# Antibody recognition of an acidic, partly apolar surface on a STAS domain

A site that mixes carboxylates with exposed hydrocarbon poses two problems at once: a binder must cover the apolar groups without leaving the charges stripped of both water and partners. An antibody Fv faced such a site on a STAS domain-containing protein from Planctomycetaceae. The structures and binding effects described here, however plausible, were computed rather than measured.

Target sequence: MYSCNKQGAISIIEGTDALALDYLEEIGGLFDECLNSGQPKIVFSFKNTPLVDSAGLEWLLDALEKCLISGGNLKLAAPNPLCEDILRITGFLSRFEVYPDTLSAVGSYTR

Starting Fv: VH: EVQLQQSGAELVRAGSSVKMSCKASGYISTRSYFNWVKQRPGQGLEWIGYISPSRGKTKYNEKFKGKTTLTVDKSSSTAYMQLRSLTSEDSAVYFCARWNGYLFLDPVTYWGQGTTLTVSS VL: DIQMTQTTSSLSASLGDRVTISCRASQDVLNFVNWYQQKPDGTVSLLIYYAKFLQSGVPSRFSGSGSGTDYSLTISNLEQEDIATYFCQQFRRGTLTFGGGTKLEIK

Numbering ran sequentially along each chain. Initially, VH CDR-H2 met target Leu21, Asp22 and Tyr23, while CDR-H3 reached from target Leu51, Asp53 and Ser54 to a helical patch around Ile86. VL CDR-L3 faced target Glu58 and Asp62. Each variant was made from, and compared with, the current lead, meaning the best design so far.

## The Glu58 helix and the Asp22 edge

For VL F32Q, predicted binding was far weaker. VL Phe32 had rested against target Ser54 and Glu58, and the variant could not be placed reliably. A flexible, polar amide was probably a poor replacement for the ring's broad packing surface.

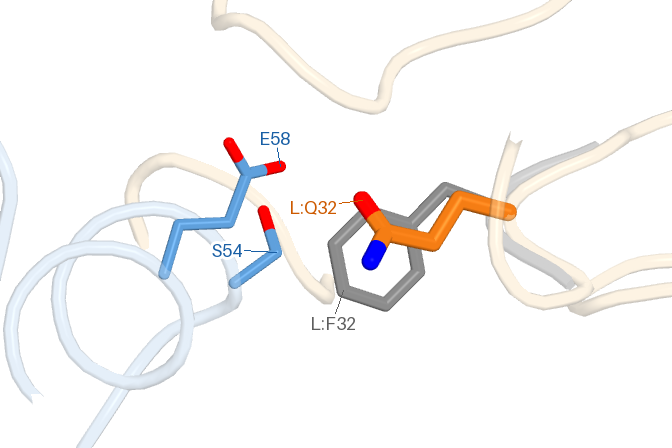
VL F32Q is laid onto the earlier pose by target Ser54 and Glu58, with the old side chain gray, the new one orange and target residues blue. In every panel, a dashed line is a polar contact in that particular model; a bond that most other predictions lack is treated as absent in the text.

With VH R31K/VL R93I, modelled binding to the target was lower. VH Lys31 still touched target Leu51, but VL Ile93 merely leaned on target Glu58, whereas arginine had formed salt bridges to Glu58 and Asp62 and a backbone hydrogen bond to Glu58. The Fv shifted, gaining polar contacts through VH while VH Phe104 left target Ile86 and Thr90. Lost charge pairing was a plausible cause, although neither substitution was tested alone.

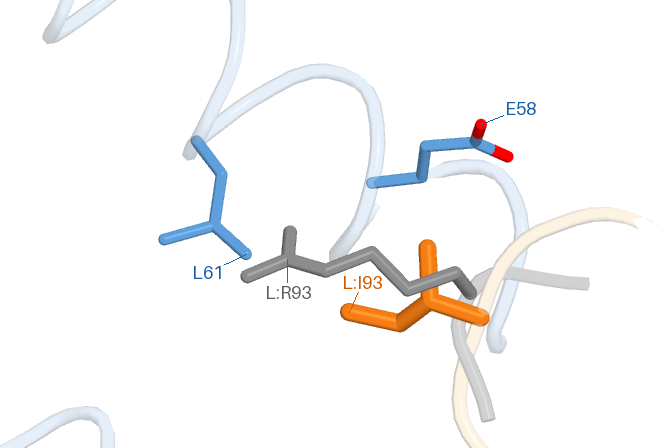
VL R93I is shown by target Glu58 and Leu61, with the old binder laid onto the new pose.

VH S52N/VL R93Y sent predicted binding sharply down from the current lead. VH Ser52 had hydrogen-bonded to target Asp22, and tyrosine could not supply the charge of VL Arg93. No dependable pose emerged to show which change mattered more.

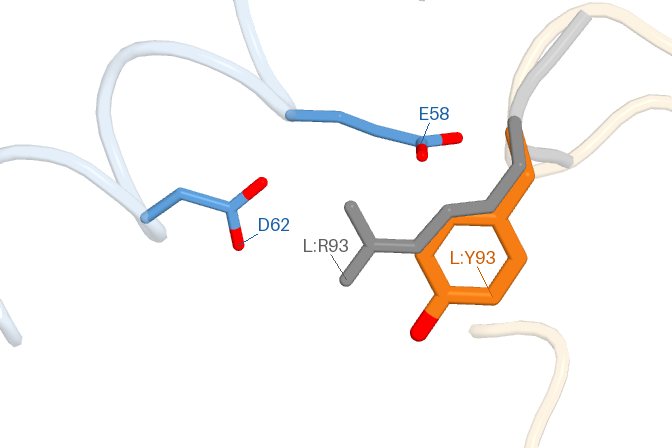
VL R93Y is overlaid on the earlier pose by target Glu58 and Asp62.

## Around target Tyr23 and Asp53

VH S54K/Y102F was predicted to bind better and became the current lead. VH residue 54 exchanged a hydrogen bond to target Asp22 for one to Tyr23. VH Phe102 lay against target Leu21 and Asp53, where tyrosine had met Leu51 and Asp53, and formed a main-chain hydrogen bond with target Ser54. VH Lys57 also gained a salt bridge to target Glu25. Added positive charge near an acidic edge, a reseated ring, or both may have helped.

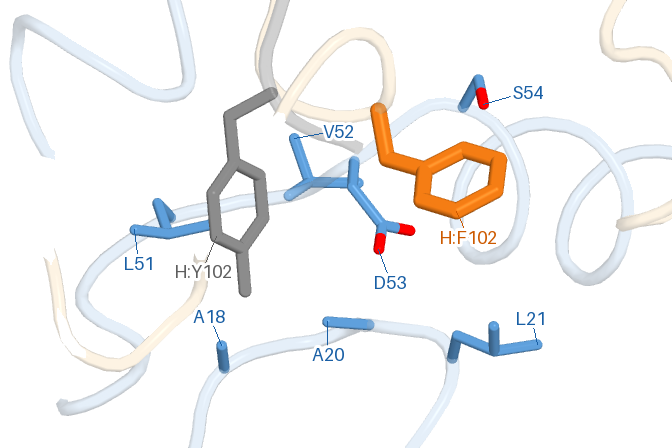
VH Y102F is shown with target Leu21, Leu51, Asp53 and Ser54.

For VH L103I, computed binding held about steady, and the lead was kept. Leucine had packed against target Leu51, while isoleucine only grazed Asp53, suggesting that this particular leucine contact contributed little.

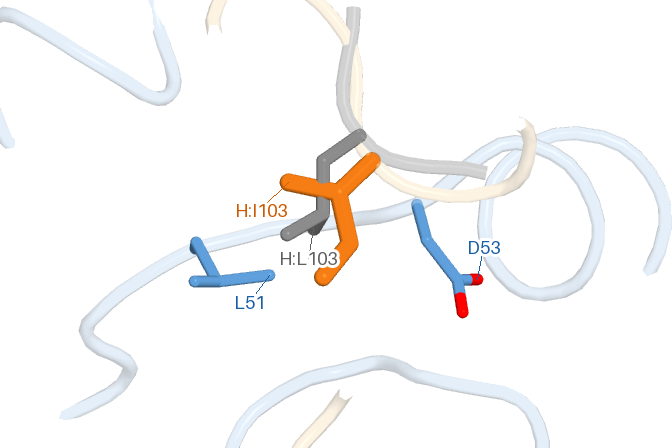
VH L103I is shown with target Leu51 and Asp53.

## From target Ser54 to the Ile86 patch

VL L30Y/F91P brought expected binding far below the current lead. VL Leu30 had only brushed target Glu58 and Leu61, while VL Phe91 had covered target Ser54. The variant's placement was uncertain. Proline may have distorted CDR-L3, or tyrosine may have crowded the rim.

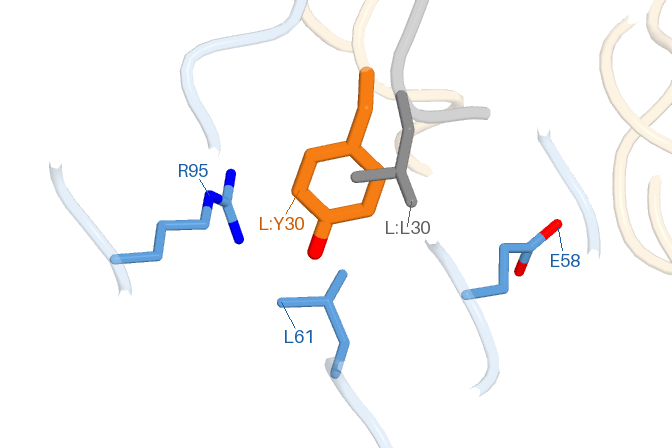
VL L30Y is overlaid on the earlier pose by target Glu58, Leu61 and Arg95.

VH F104L was a predicted improvement and was carried forward. Phenylalanine had touched target Ser54, Leu57, Ile86 and Thr90. Leucine retained only Ser54, while VL Leu30 settled against target Glu58. These contacts did not readily explain the gain, though a smaller aliphatic group may have fitted more easily.

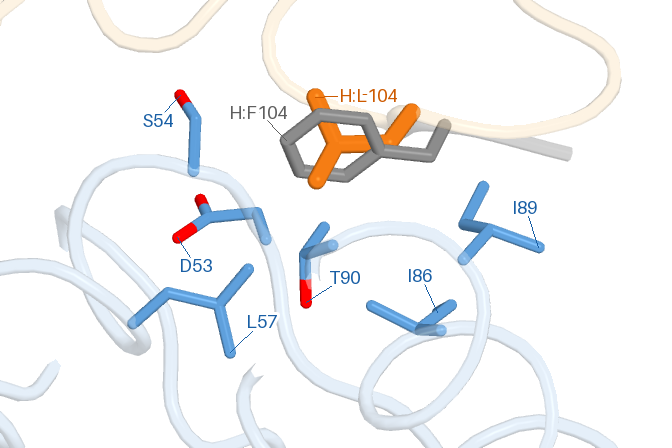
VH F104L is shown with target Ser54, Leu57, Ile86 and Thr90.

## CDR-L3 and the central helix

For VL R92K, modelled binding was much lower. Lysine still lay against target Glu58 but lost arginine's salt bridge, and VL Leu30 and Phe32 both lost contact with that glutamate. Since the charge was unchanged, the reach and hydrogen-bonding geometry of the guanidinium group probably mattered.

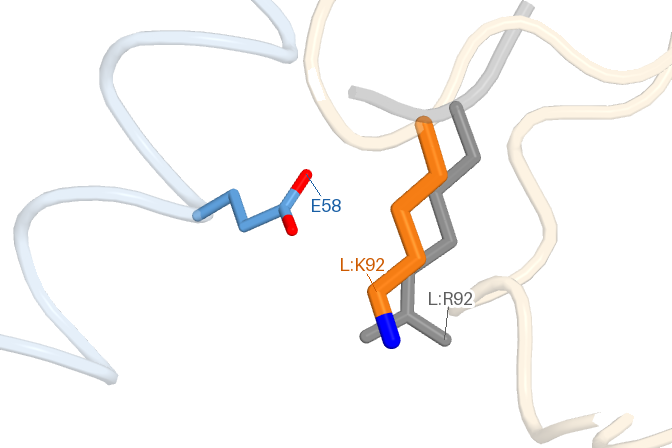
VL R92K is shown with target Glu58.

VH F102E/VL R93K drove predicted binding steeply down, leaving no credible pose. Glutamate put a negative charge where the ring had covered target Leu21 and Asp53, inviting repulsion from the latter. Lysine might also have failed to span target Glu58 and Asp62 as arginine had.

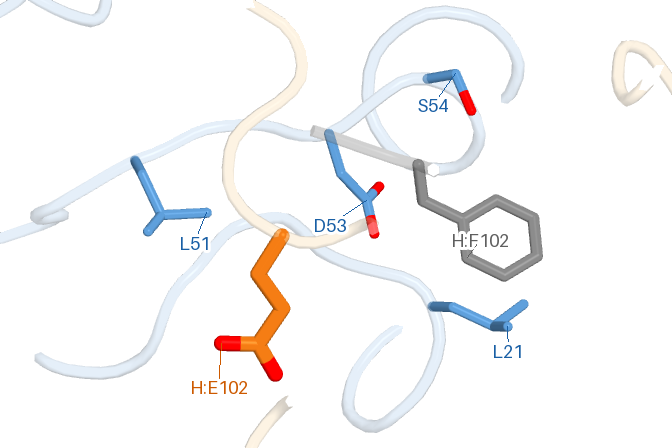
VH F102E is overlaid on the earlier pose by target Leu21, Leu51, Asp53 and Ser54.

## The VH loops and the acidic flanks

VH R55K/L104I was computed to bind better and became the current lead. VH Lys55 stayed against target Asp22 and Tyr23, without arginine's hydrogen bond to the Asp22 backbone. VH Ile104 reached target Leu57, Ile86 and Thr90 as well as Ser54. Its β-branched shape plausibly suited this largely apolar patch, but the two contributions were not separated.

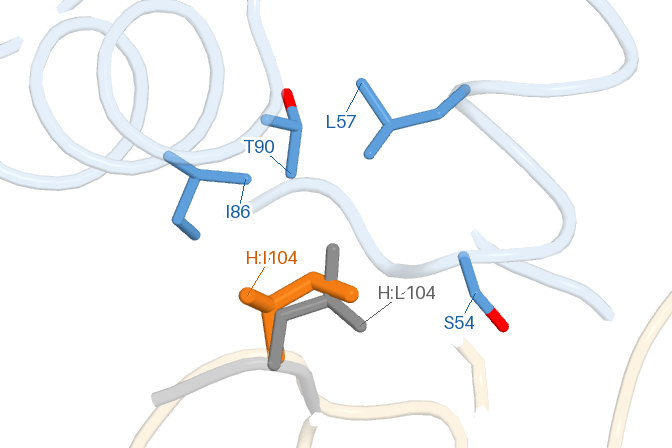
VH L104I is shown with target Ser54, Leu57, Ile86 and Thr90.

For VH I104F/VL R93K, expected binding was far lower, and the complex could not be modelled with confidence. The variant restored the ring that leucine had earlier outperformed and altered the partner of target Glu58 and Asp62. Either change could have hurt.

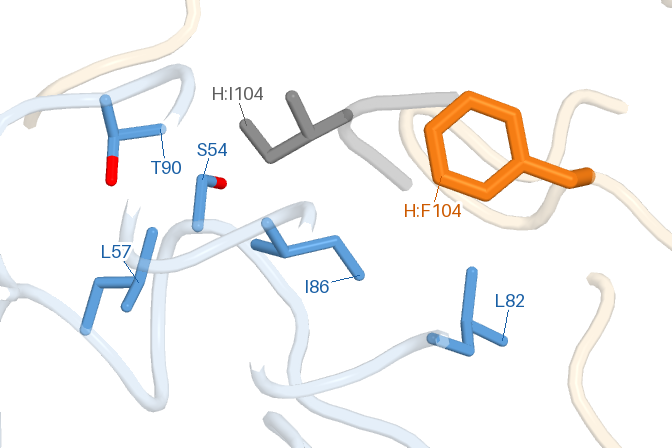
VH I104F is overlaid on the earlier pose by target Ser54, Leu57, Leu82, Ile86 and Thr90.

VH F102L/VL R93Q left predicted binding far beneath the current lead. It removed both the ring against target Leu21 and Asp53 and the charge facing Glu58 and Asp62. No reliable structure was obtained, and the loss could not be apportioned.

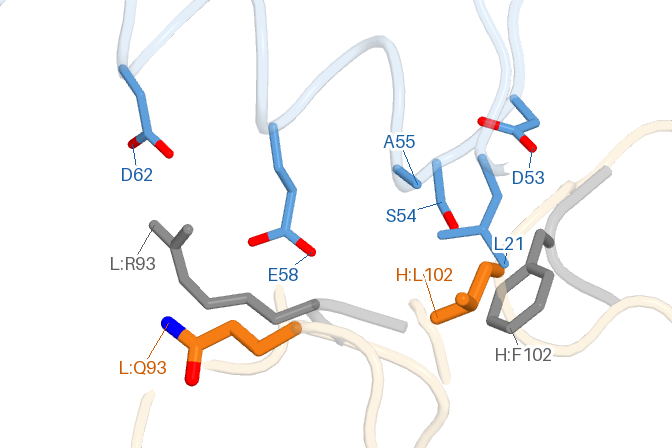
VH F102L/VL R93Q is overlaid on the earlier pose by target Leu21, Asp53, Ser54, Glu58 and Asp62.

The prediction for VH K55T was worse binding. Threonine hydrogen-bonded to target Asp22 but gave up lysine's contact with Tyr23, and contacts gained elsewhere did not compensate. Both arginine and lysine had reached that ring, so side-chain length, positive charge or both probably counted.

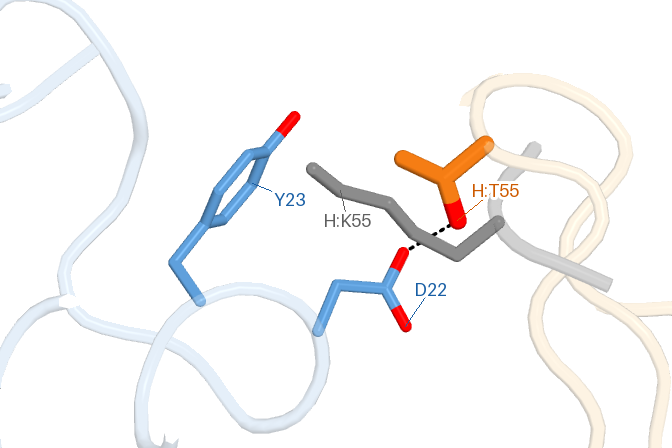
VH K55T is shown with target Asp22 and Tyr23.

With VH P53L/VL R93K, computed binding was much lower, and no trustworthy pose was found. VH Pro53 had made no consistent target contact but may have shaped CDR-H2. Disturbing the two salt bridges of VL Arg93 was another possible cause.

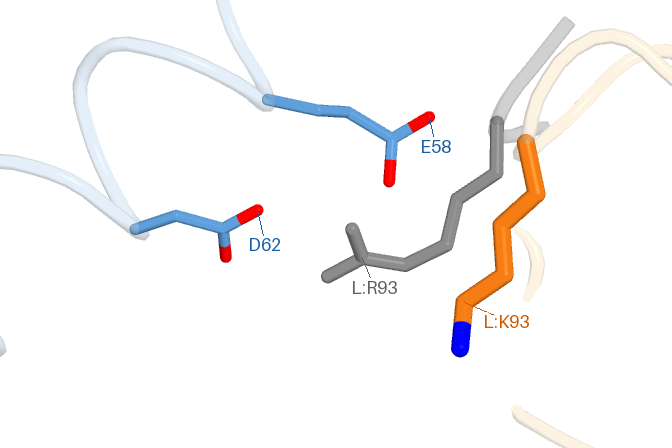
VL R93K is overlaid on the earlier pose by target Glu58 and Asp62.

## Packing at target Ile89 and Ser54

VH L105Y/VL F91M took modelled binding far down from the current lead. VH Leu105 had contacted target Ile89, whereas tyrosine found no lasting partner. VL Met91 only skimmed target Ser54, which phenylalanine had covered, and VH Ile104 lost target Ile86. Together, the substitutions appeared to loosen packing in both chains.

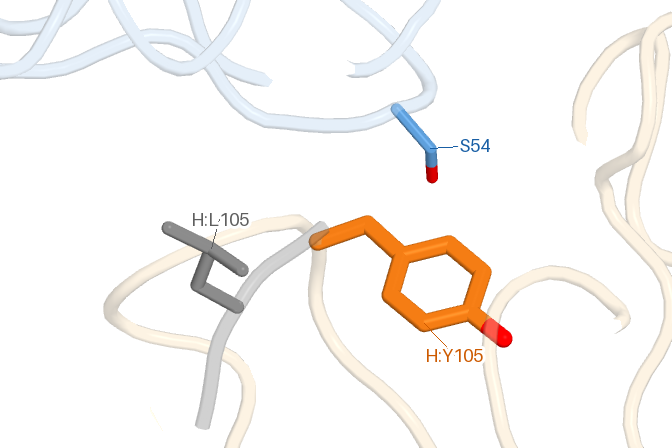
VH L105Y is shown with target Ser54, with the old binder laid onto the new pose.

## The whole interface

The best design carried VH S54K/R55K/Y102F/F104I with VL unchanged. It was predicted to bind far better than the starting Fv, through a confidently modelled interface.

Final Fv: VH: EVQLQQSGAELVRAGSSVKMSCKASGYISTRSYFNWVKQRPGQGLEWIGYISPKKGKTKYNEKFKGKTTLTVDKSSSTAYMQLRSLTSEDSAVYFCARWNGFLILDPVTYWGQGTTLTVSS VL: DIQMTQTTSSLSASLGDRVTISCRASQDVLNFVNWYQQKPDGTVSLLIYYAKFLQSGVPSRFSGSGSGTDYSLTISNLEQEDIATYFCQQFRRGTLTFGGGTKLEIK

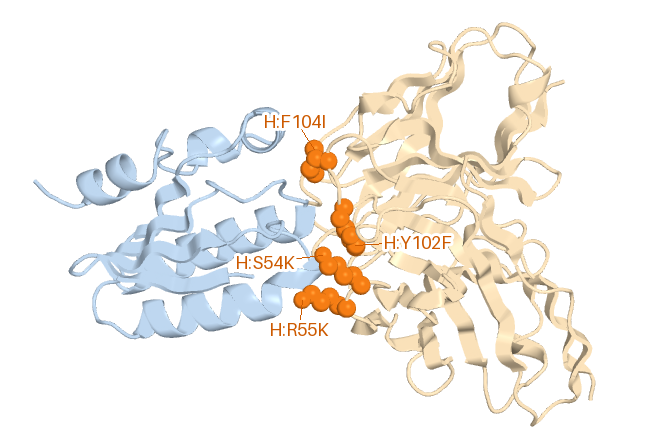
The final complex is shown with the target pale blue, the binder pale orange and side chains that differ from the start as orange spheres.

The predictions favored an apolar center flanked by long, basic side chains. In the center, VH Phe102 covered target Leu21 and Asp53 and bonded through its backbone to Ser54. An aliphatic residue at VH 104, isoleucine in the best design, faced the target's Ile86 patch, and VH Leu105 met Ile89. VL Phe32 and Phe91 supplied rings against target Ser54. On one flank, VH Lys54, Lys55 and Lys57 engaged target Asp22, Tyr23 and Glu25, alongside the hydrogen bond from VH Ser52. On the other, VL Arg92 paired with target Glu58, and VL Arg93 with both Glu58 and Asp62.

The clearest predicted liabilities, each isolated, were glutamine at VL 32, lysine at VL 92 and threonine at VH 55. Every variant that replaced VL Arg93 or Phe91 also fared worse, though always with a second substitution, so the case for keeping them was consistent but indirect.